# A nanobody against a Leptospiraceae anti-sigma factor antagonist

The target was the anti-sigma factor antagonist from a Leptospiraceae bacterium.

Target sequence: MKDEDLDFTTEERARHKVVKLKGKLILHNVEQFRKEFFELLDQDAKAVLFDLEDLKFVDSSGIGLLIQLQRKMAAAGRDIVLMNLNDHVRQLFQVSGLDRVFKITTEDDLPE

Starting nanobody (VHH), numbered sequentially along the chain: QVQLVETGGGLVQPGGSLRLSCAASGFTFGVILIGWARQVPGKGLEWVSYILVDILIMYQDSVKGRFTISRDNAKSTVYLQMNSLKPEDTAVYYCATLLQRRYSPEITVSWGQGTQVTVSS

Predicted structure:
Amino acid sequence: MKDEDLDFTTEERARHKVVKLKGKLILHNVEQFRKEFFELLDQDAKAVLFDLEDLKFVDSSGIGLLIQLQRKMAAAGRDIVLMNLNDHVRQLFQVSGLDRVFKITTEDDLPE
Amino acid sequence: QVQLVETGGGLVQPGGSLRLSCAASGFTFGVILIGWARQVPGKGLEWVSYILVDILIMYQDSVKGRFTISRDNAKSTVYLQMNSLKPEDTAVYYCATLLQRRYSPEITVSWGQGTQVTVSS
């Protein structure tokens, strides 16, 4: 991904595709990320785990993108799970009710 | 500076309807949600219905099927159509936003002045 504020990497696991976000998911990079993510989704039908440990910031456009991805994945019978939210992002999710929209797990959870 | 101005409150009989309007202006950055909260007498504030990041519409369970939130982007106005009103819906209704400042993890809630809705025989 060619953006100064956001990078992401992927890791294939037996039951999940792990997508690790690093930096900021914000207005000027959400469209490029969306395109690259959908290309990634076309490779298989695995559930997706977003590792947000290194995601320092997300704005309303980034949140909107995550919601759109979750709805599209759910329509295809695939799960999106989030993990490793930092305290600031987790507080944002709690006060906005996003913790009731997304499945959020702790790091000790996932089988290979 | 965000400004929210509510209109449409009043006194109505049980089973009646009201439509609340919120004229919204002065947004700077990061509107996470906009919608309606209410202060029920003797209780704290609670969210009633809101539009989350311009995509999801959220309703409190007690108002689902009776209340409808909508938005007119051309007028920068958010509406709450309240049908089948019950005495327990009596409250001061506030238009509210949850904002996130650019480059800051801090979030801020902005409120309008509130409009009284009273459901009584």

All structures and binding effects described here were computed, and none was measured.

## Binder Leu56 and the target helices

Variant 1 carried the swaps Leu33→Glu/Leu56→Thr. In the starting binder, Leu33 of CDR1 lay against target Ser96, and Leu56 of CDR2 against target Ile67, Arg71 and Val101. Predicted affinity for the target after these swaps: reduced. No reliable pose emerged, and the starting design was kept. Glutamate may have put a charge where water was scarce, or the shorter threonine may have covered less nonpolar surface.

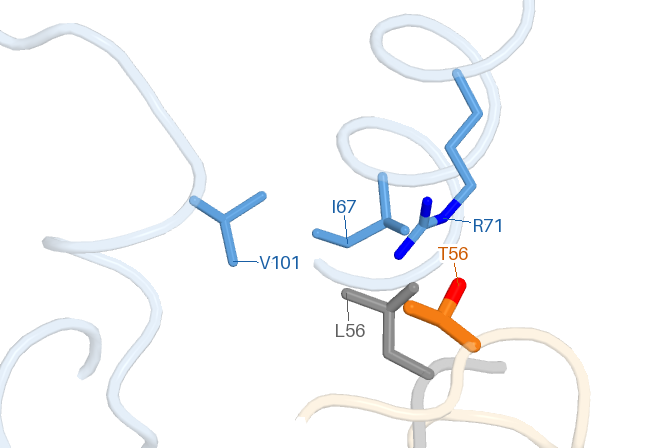
Leu56→Thr beside target Ile67, Arg71 and Val101, with the old side chain gray, the new one orange and target residues blue. The close-ups each come from a single predicted structure, whose polar contacts are dashed; some don't hold up in repeat predictions, and the text doesn't count them.

Variant 2, Ile32→Thr/Leu56→Thr, paired the same CDR2 swap with one at binder Ile32, which touched target Ser60 and Leu92. In the model, it seemed to bind far less strongly than the starting design. Its contacts could not be assigned. Threonine is smaller and more polar than either original residue, so hydrophobic packing had probably thinned in both loops.

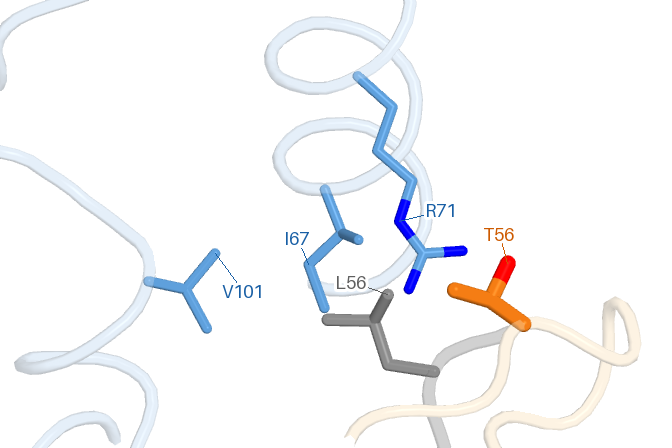
Leu56→Thr with target Ile67, Arg71 and Val101.

Variant 3 was Leu56→Arg/Leu98→Tyr. The binder's Leu98, in CDR3, rested on target Val95 and Ser96, while its Leu56 reached target Ile67, Arg71 and Val101. Predicted affinity flag: down, by a large margin. The binder could not be placed with confidence. The new arginine may have been repelled by target Arg71, and the tyrosine ring may have been too bulky beside target Val95.

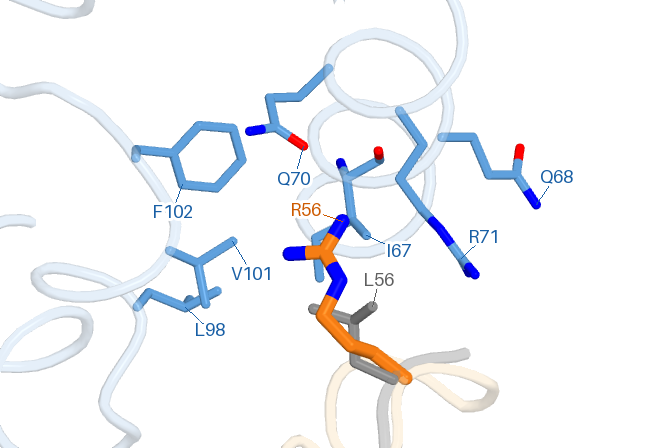
Leu56→Arg, overlaid on the earlier pose, near target Ile67, Gln68, Arg71 and Val101.

## CDR3 beside target Phe57

Variant 4 made two CDR3 swaps, Leu98→Ile/Pro105→Ile. Binder Leu98 had touched target Val95 and Ser96, and binder Pro105 had touched target His88. Predicted affinity after the pair: improved. Ile98 retained only the Val95 contact, Ile105 reached target Phe57 as well as His88, and binder Leu56 lost target Ile67. Either added nonpolar contact or a better fit at position 98 could have been responsible. This became the best design so far, with both swaps carried forward.

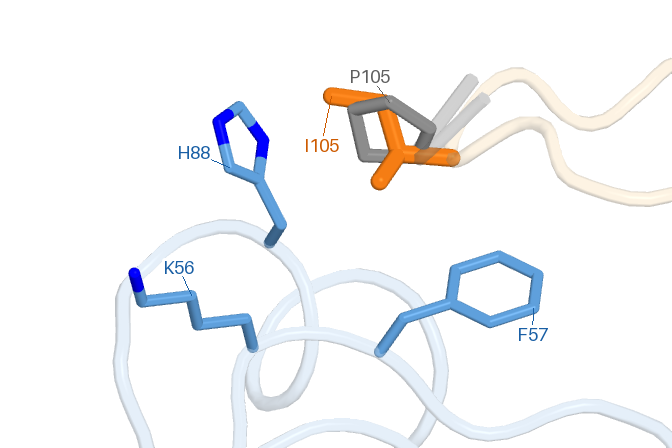
Pro105→Ile beside target Lys56, Phe57 and His88.

Variant 5 introduced Leu33→Phe/Tyr103→Thr. Binder Leu33 sat against target Ser96, and binder Tyr103 only grazed target Ile26, His28 and Phe57. The variant was predicted to bind less strongly than the best design so far. Phe33 still met Ser96, and Thr103 grazed Phe57 alone. Binder Leu56 and Ile98 gained target Ile67 and Ser96 respectively, but binder Tyr50 lost its hydrogen bond to the Ser96 backbone. Losing that bond, or the ring at position 103, may have outweighed the extra packing.

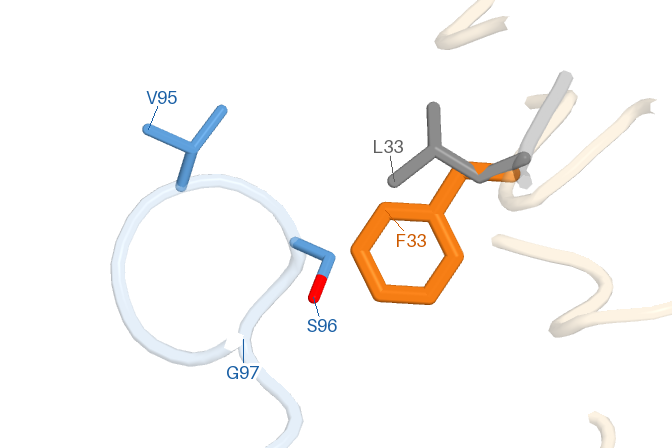
Leu33→Phe beside target Val95, Ser96 and Gly97.

## CDR2 between target Gly64 and Ser96

Variant 6 was Gly30→Lys/Leu52→Trp. Gly30 in CDR1 just brushed target Ser60, and Leu52 in CDR2 nestled against target Ile67 and Leu98. Computed affinity flag: sharply down. There was no dependable model of the complex. Tryptophan may have overfilled a space suited to leucine, although replacing the flexible glycine with a long, charged side chain could also have hurt.

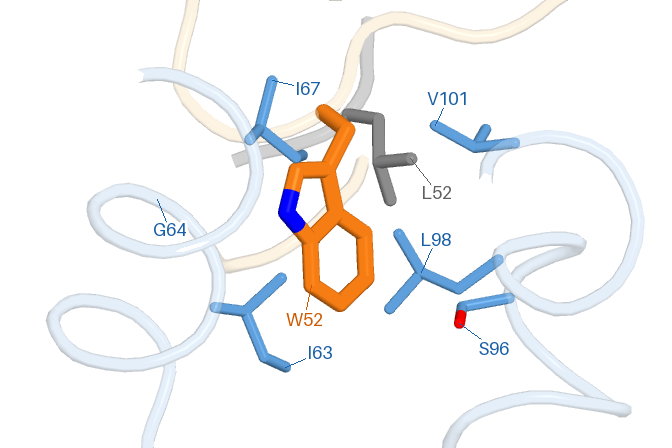
Leu52→Trp, overlaid on the earlier pose, among target Ile63, Ile67, Leu98 and Val101.

Variant 7 carried Tyr50→His/Ile55→His, both in CDR2. Tyr50 formed a hydrogen bond with the backbone of target Ser96, and Ile55 lay over target Gly64 and Gln68. Modelled affinity after the two swaps: greatly reduced. The pose was uncertain. Histidine probably lacked the reach of the tyrosine hydroxyl, and its polar ring may have been a poor cover for the helix surface that a glycine leaves open.

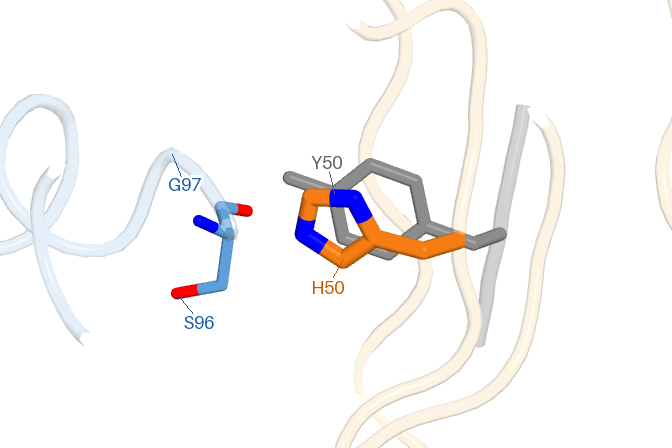
Tyr50→His beside target Ser96 and Gly97.

Variant 8, Tyr50→Asn/Tyr103→Phe, replaced both the tyrosine bonded to target Ser96 and the one skimming target Ile26, His28 and Phe57. By prediction, it seemed to bind much more weakly than the best design so far. No trustworthy contacts were available. Asparagine was likely too short to preserve the backbone bond, though the loss of the hydroxyl at position 103 could not be excluded as a cause.

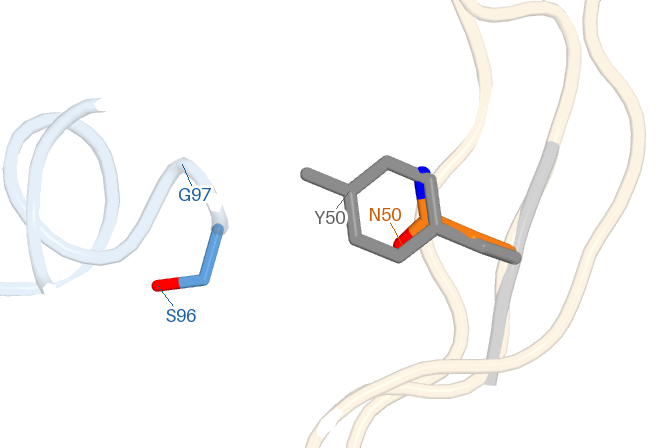
Tyr50→Asn, overlaid on the earlier pose, near target Ser96 and Gly97.

Variant 9 combined Leu52→Asp/Ser104→His. Binder Leu52 touched target Ile67 and Leu98, whereas Ser104 in CDR3 scarcely reached target Phe57. Predicted affinity flag: far down. No bound arrangement was convincing. Aspartate was the likelier cause, since stripping water from a carboxylate is costly and nonpolar neighbours offer nothing in return.

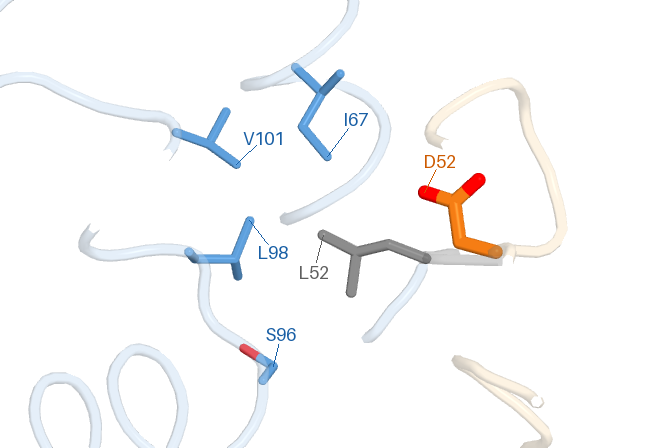
Leu52→Asp, overlaid on the earlier pose, among target Ile67, Ser96, Leu98 and Val101.

Variant 10 was Ile55→Gly/Ile98→Leu. The first isoleucine covered target Gly64 and Gln68, and the second touched target Val95. Expected affinity after these swaps: much reduced. The binder's position was unresolved. Leucine at position 98 had been compatible with a pose in the starting design, so suspicion fell more on glycine, which removed a packing side chain and may have loosened CDR2.

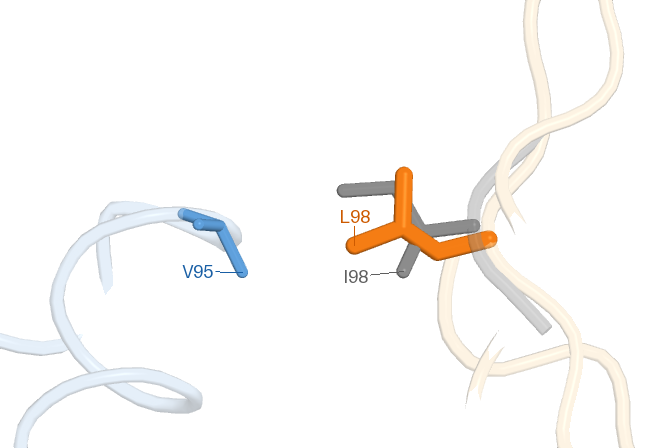
Ile98→Leu, overlaid on the earlier pose, beside target Val95.

Variant 11 introduced Leu56→Ser/Tyr103→Leu. Binder Leu56 now rested on target Val101 alone, and binder Tyr103 still lightly touched target Ile26, His28 and Phe57. The calculation suggested far weaker binding than for the best design so far, and gave no firm pose. As with the earlier polar replacements at position 56, lost hydrophobic contact was a plausible reason, but each had come with a second swap.

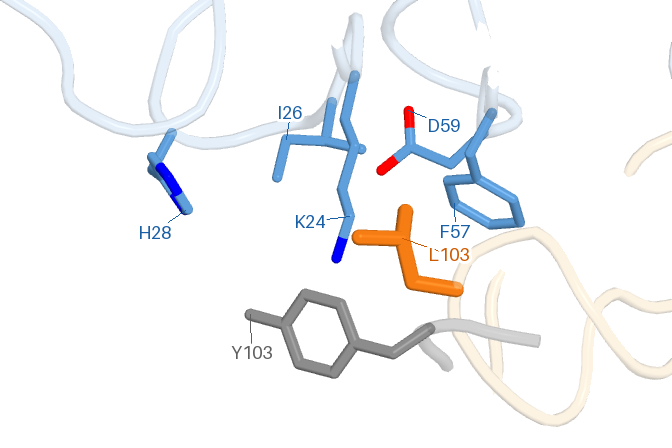
Tyr103→Leu, overlaid on the earlier pose, near target Ile26, His28 and Phe57.

## Around target His88, Val95 and Leu98

Variant 12 carried Ser104→Asn/Ile105→Pro, restoring the original proline. Binder Ser104 grazed target Phe57, and binder Ile105 lay against target Phe57 and His88. Predicted affinity flag: up. Asn104 also only grazed Phe57, and Pro105 kept just His88. Contact with target Ile67 passed from binder Leu52 to Leu56. These contacts did not explain the gain, though proline may have steadied the loop. Both swaps joined Ile98 in the new best design so far.

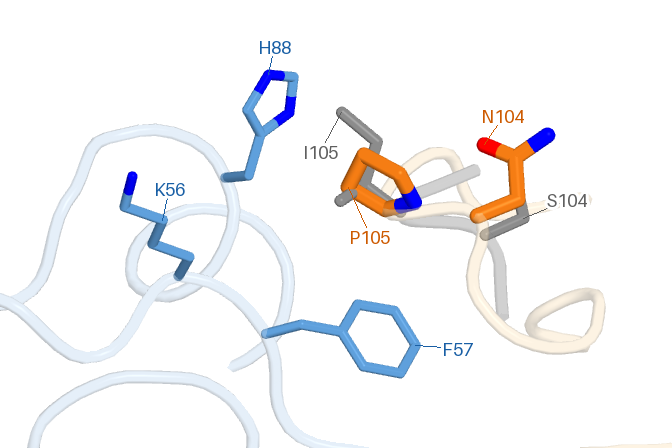
Ser104→Asn/Ile105→Pro beside target Lys56, Phe57 and His88.

Variant 13 was Ile55→Val/Ile107→Phe. Binder Ile55 covered target Gly64 and Gln68, and Ile107 in CDR3 touched target Val95. In the model, it seemed to bind less strongly than the best design so far. Val55 kept Gly64 but traded Gln68 for target Ile67, while Phe107 spread across target Gln91, Leu92 and Val95. Binder Val53, Ile98 and Pro105 also gained target Gly64, Ser96 and Phe57 respectively. The broader packing did not account for the decline, which may have come from shortening residue 55.

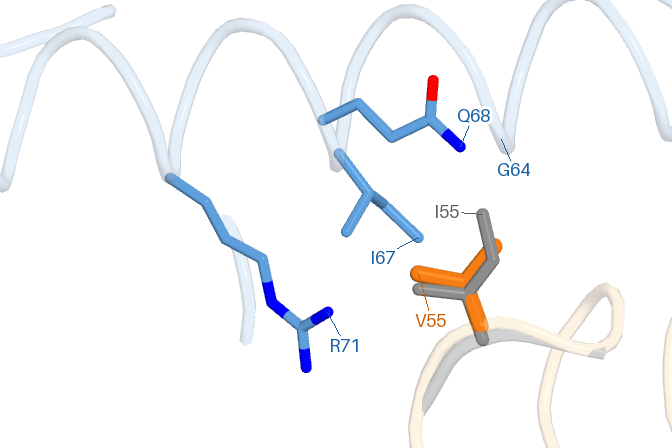
Ile55→Val beside target Gly64, Ile67, Gln68 and Arg71.

Variant 14, Leu52→Met/Ile98→Val, changed the binder residues resting on target Leu98 and Val95 respectively. Computed affinity after the pair: greatly reduced. The complex could not be modelled reliably. Both replacements were nonpolar, which suggested that shape mattered too: methionine is more flexible than leucine, and valine is one carbon smaller than isoleucine.

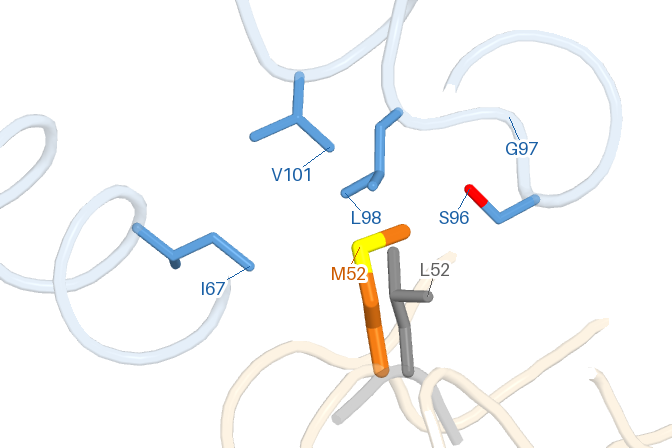
Leu52→Met among target Ile67, Ser96, Leu98 and Val101.

## Around target Ser60 and Ser96

Variant 15 combined Val53→Ile/Gln100→Trp. Val53 in CDR2 touched target Ser60 and Ile63. Gln100 in CDR3 lay on target Phe57 and formed a hydrogen bond with the backbone of target Val58. Modelled affinity flag: steeply down. No clear pose was obtained. Both side chains grew, so crowding was plausible, and tryptophan also lacked the amide of glutamine.

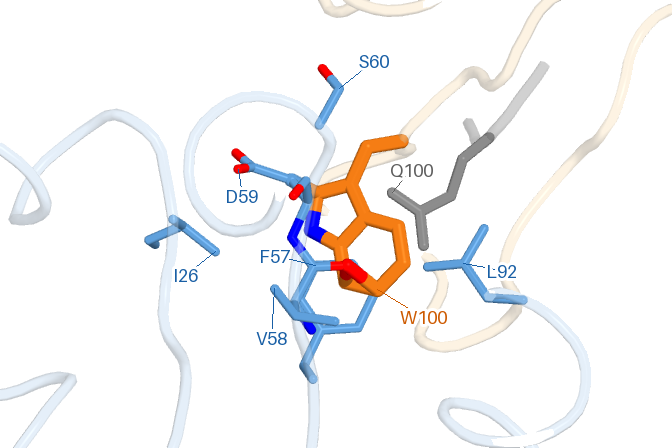
Gln100→Trp near target Phe57, Val58, Asp59 and Ser60.

Variant 16 was Ile98→Glu/Pro105→Arg, at the CDR3 positions touching target Val95 and His88 respectively. Predicted affinity after these swaps: much reduced. The new side chains could not be located with confidence. Glutamate was probably a poor partner for the nonpolar valine, and arginine both added a bulky charge and removed proline's restraint on the loop.

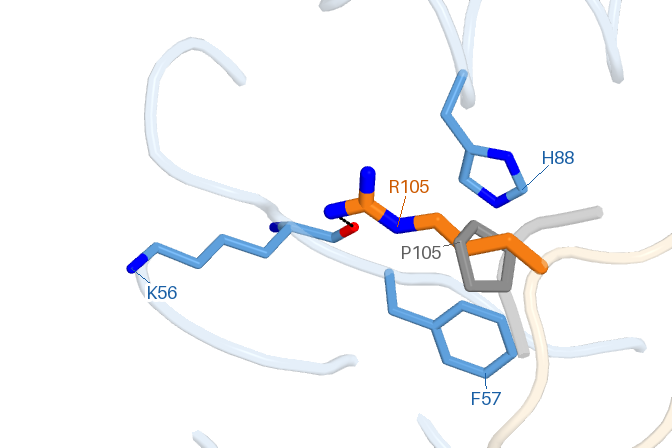
Pro105→Arg beside target Lys56, Phe57 and His88.

Variant 17 carried Tyr50→Phe/Arg101→Pro. Binder Tyr50 now leaned on target Ser96 as well as bonding to its backbone, while Arg101 in CDR3 hardly met target Phe57. The variant was predicted to bind far less strongly than the best design so far. Its pose remained doubtful. Phenylalanine lacks the hydroxyl needed for that bond, a loss consistent with the other Tyr50 variants, but proline could also have distorted CDR3.

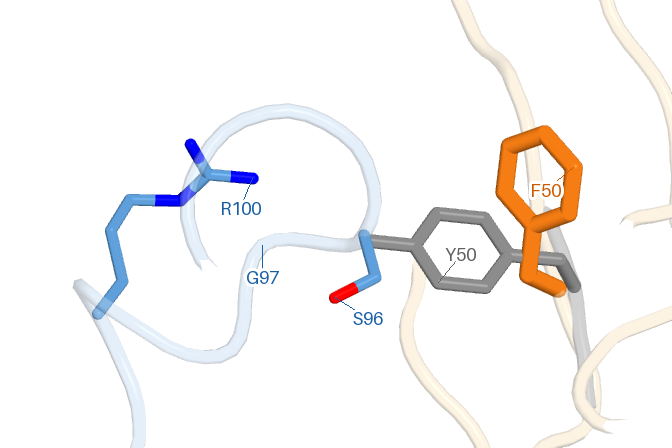
Tyr50→Phe, overlaid on the earlier pose, near target Ser96, Gly97 and Arg100.

Variant 18 introduced Gly30→Asp/Ile107→Phe. Binder Gly30 brushed target Ser60, and binder Ile107 rested on target Val95. Predicted affinity flag: up. Asp30 settled against Ser60 and formed hydrogen bonds with its backbone and side chain, despite the like charge of target Asp59 nearby. Phe107 covered target Gln91, Leu92 and Val95. Binder Pro105 gained target Phe57, and binder Gln100 lost its bond to target Val58. The new bonds and packing presumably outweighed the costs, and both swaps were kept. Since Phe107 had also appeared in variant 13, the difference likely lay in adding Asp30, keeping Ile55, or both.

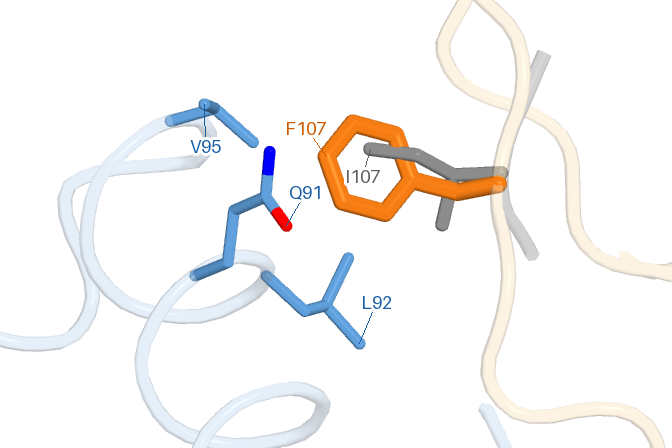
Ile107→Phe beside target Gln91, Leu92 and Val95.

## The whole interface

Variant 18 was the best design overall, differing from the start by Gly30→Asp/Leu98→Ile/Ser104→Asn/Ile107→Phe. Its predicted binding was far better than that of the starting nanobody, and its interface was modelled with moderate confidence.

Final sequence: QVQLVETGGGLVQPGGSLRLSCAASGFTFDVILIGWARQVPGKGLEWVSYILVDILIMYQDSVKGRFTISRDNAKSTVYLQMNSLKPEDTAVYYCATILQRRYNPEFTVSWGQGTQVTVSS

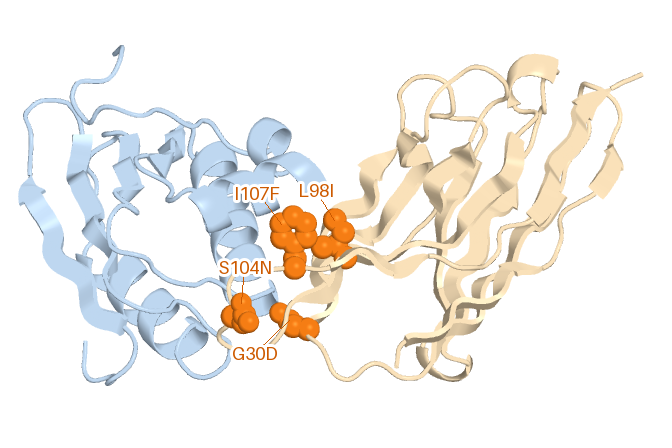
The final complex, with the target pale blue, the binder pale orange and the side chains that differ from the start as orange spheres.

The predictions favored a binder that laid closely fitted aliphatic side chains on the target helices. In CDR2, these were Leu52 on target Leu98, Val53 on Ser60 and Ile63, Ile55 on Gly64 and Gln68, Leu56 on Ile67 and Val101, and Met58 on Val101. CDR1 added Ile32 on target Ser60 and Leu92, and Leu33 on Ser96. In CDR3, the favored set placed Ile98 on target Val95, the Phe107 ring across Gln91, Leu92 and Val95, and Gln100, Tyr103 and Pro105 around target Phe57.

Polar groups were favored where they had hydrogen-bond partners, as binder Tyr50 had in the backbone of target Ser96 and binder Asp30 had in target Ser60.

The predictions argued against replacing binder Tyr50, putting polar or charged residues at binder positions 32, 33, 52, 55, 56 or 98, shortening Ile55, or adding large rings at 33, 52, 98 or 100. More contacts alone did not ensure better predicted binding. Because every variant carried two swaps, these preferences remained inferences about individual positions.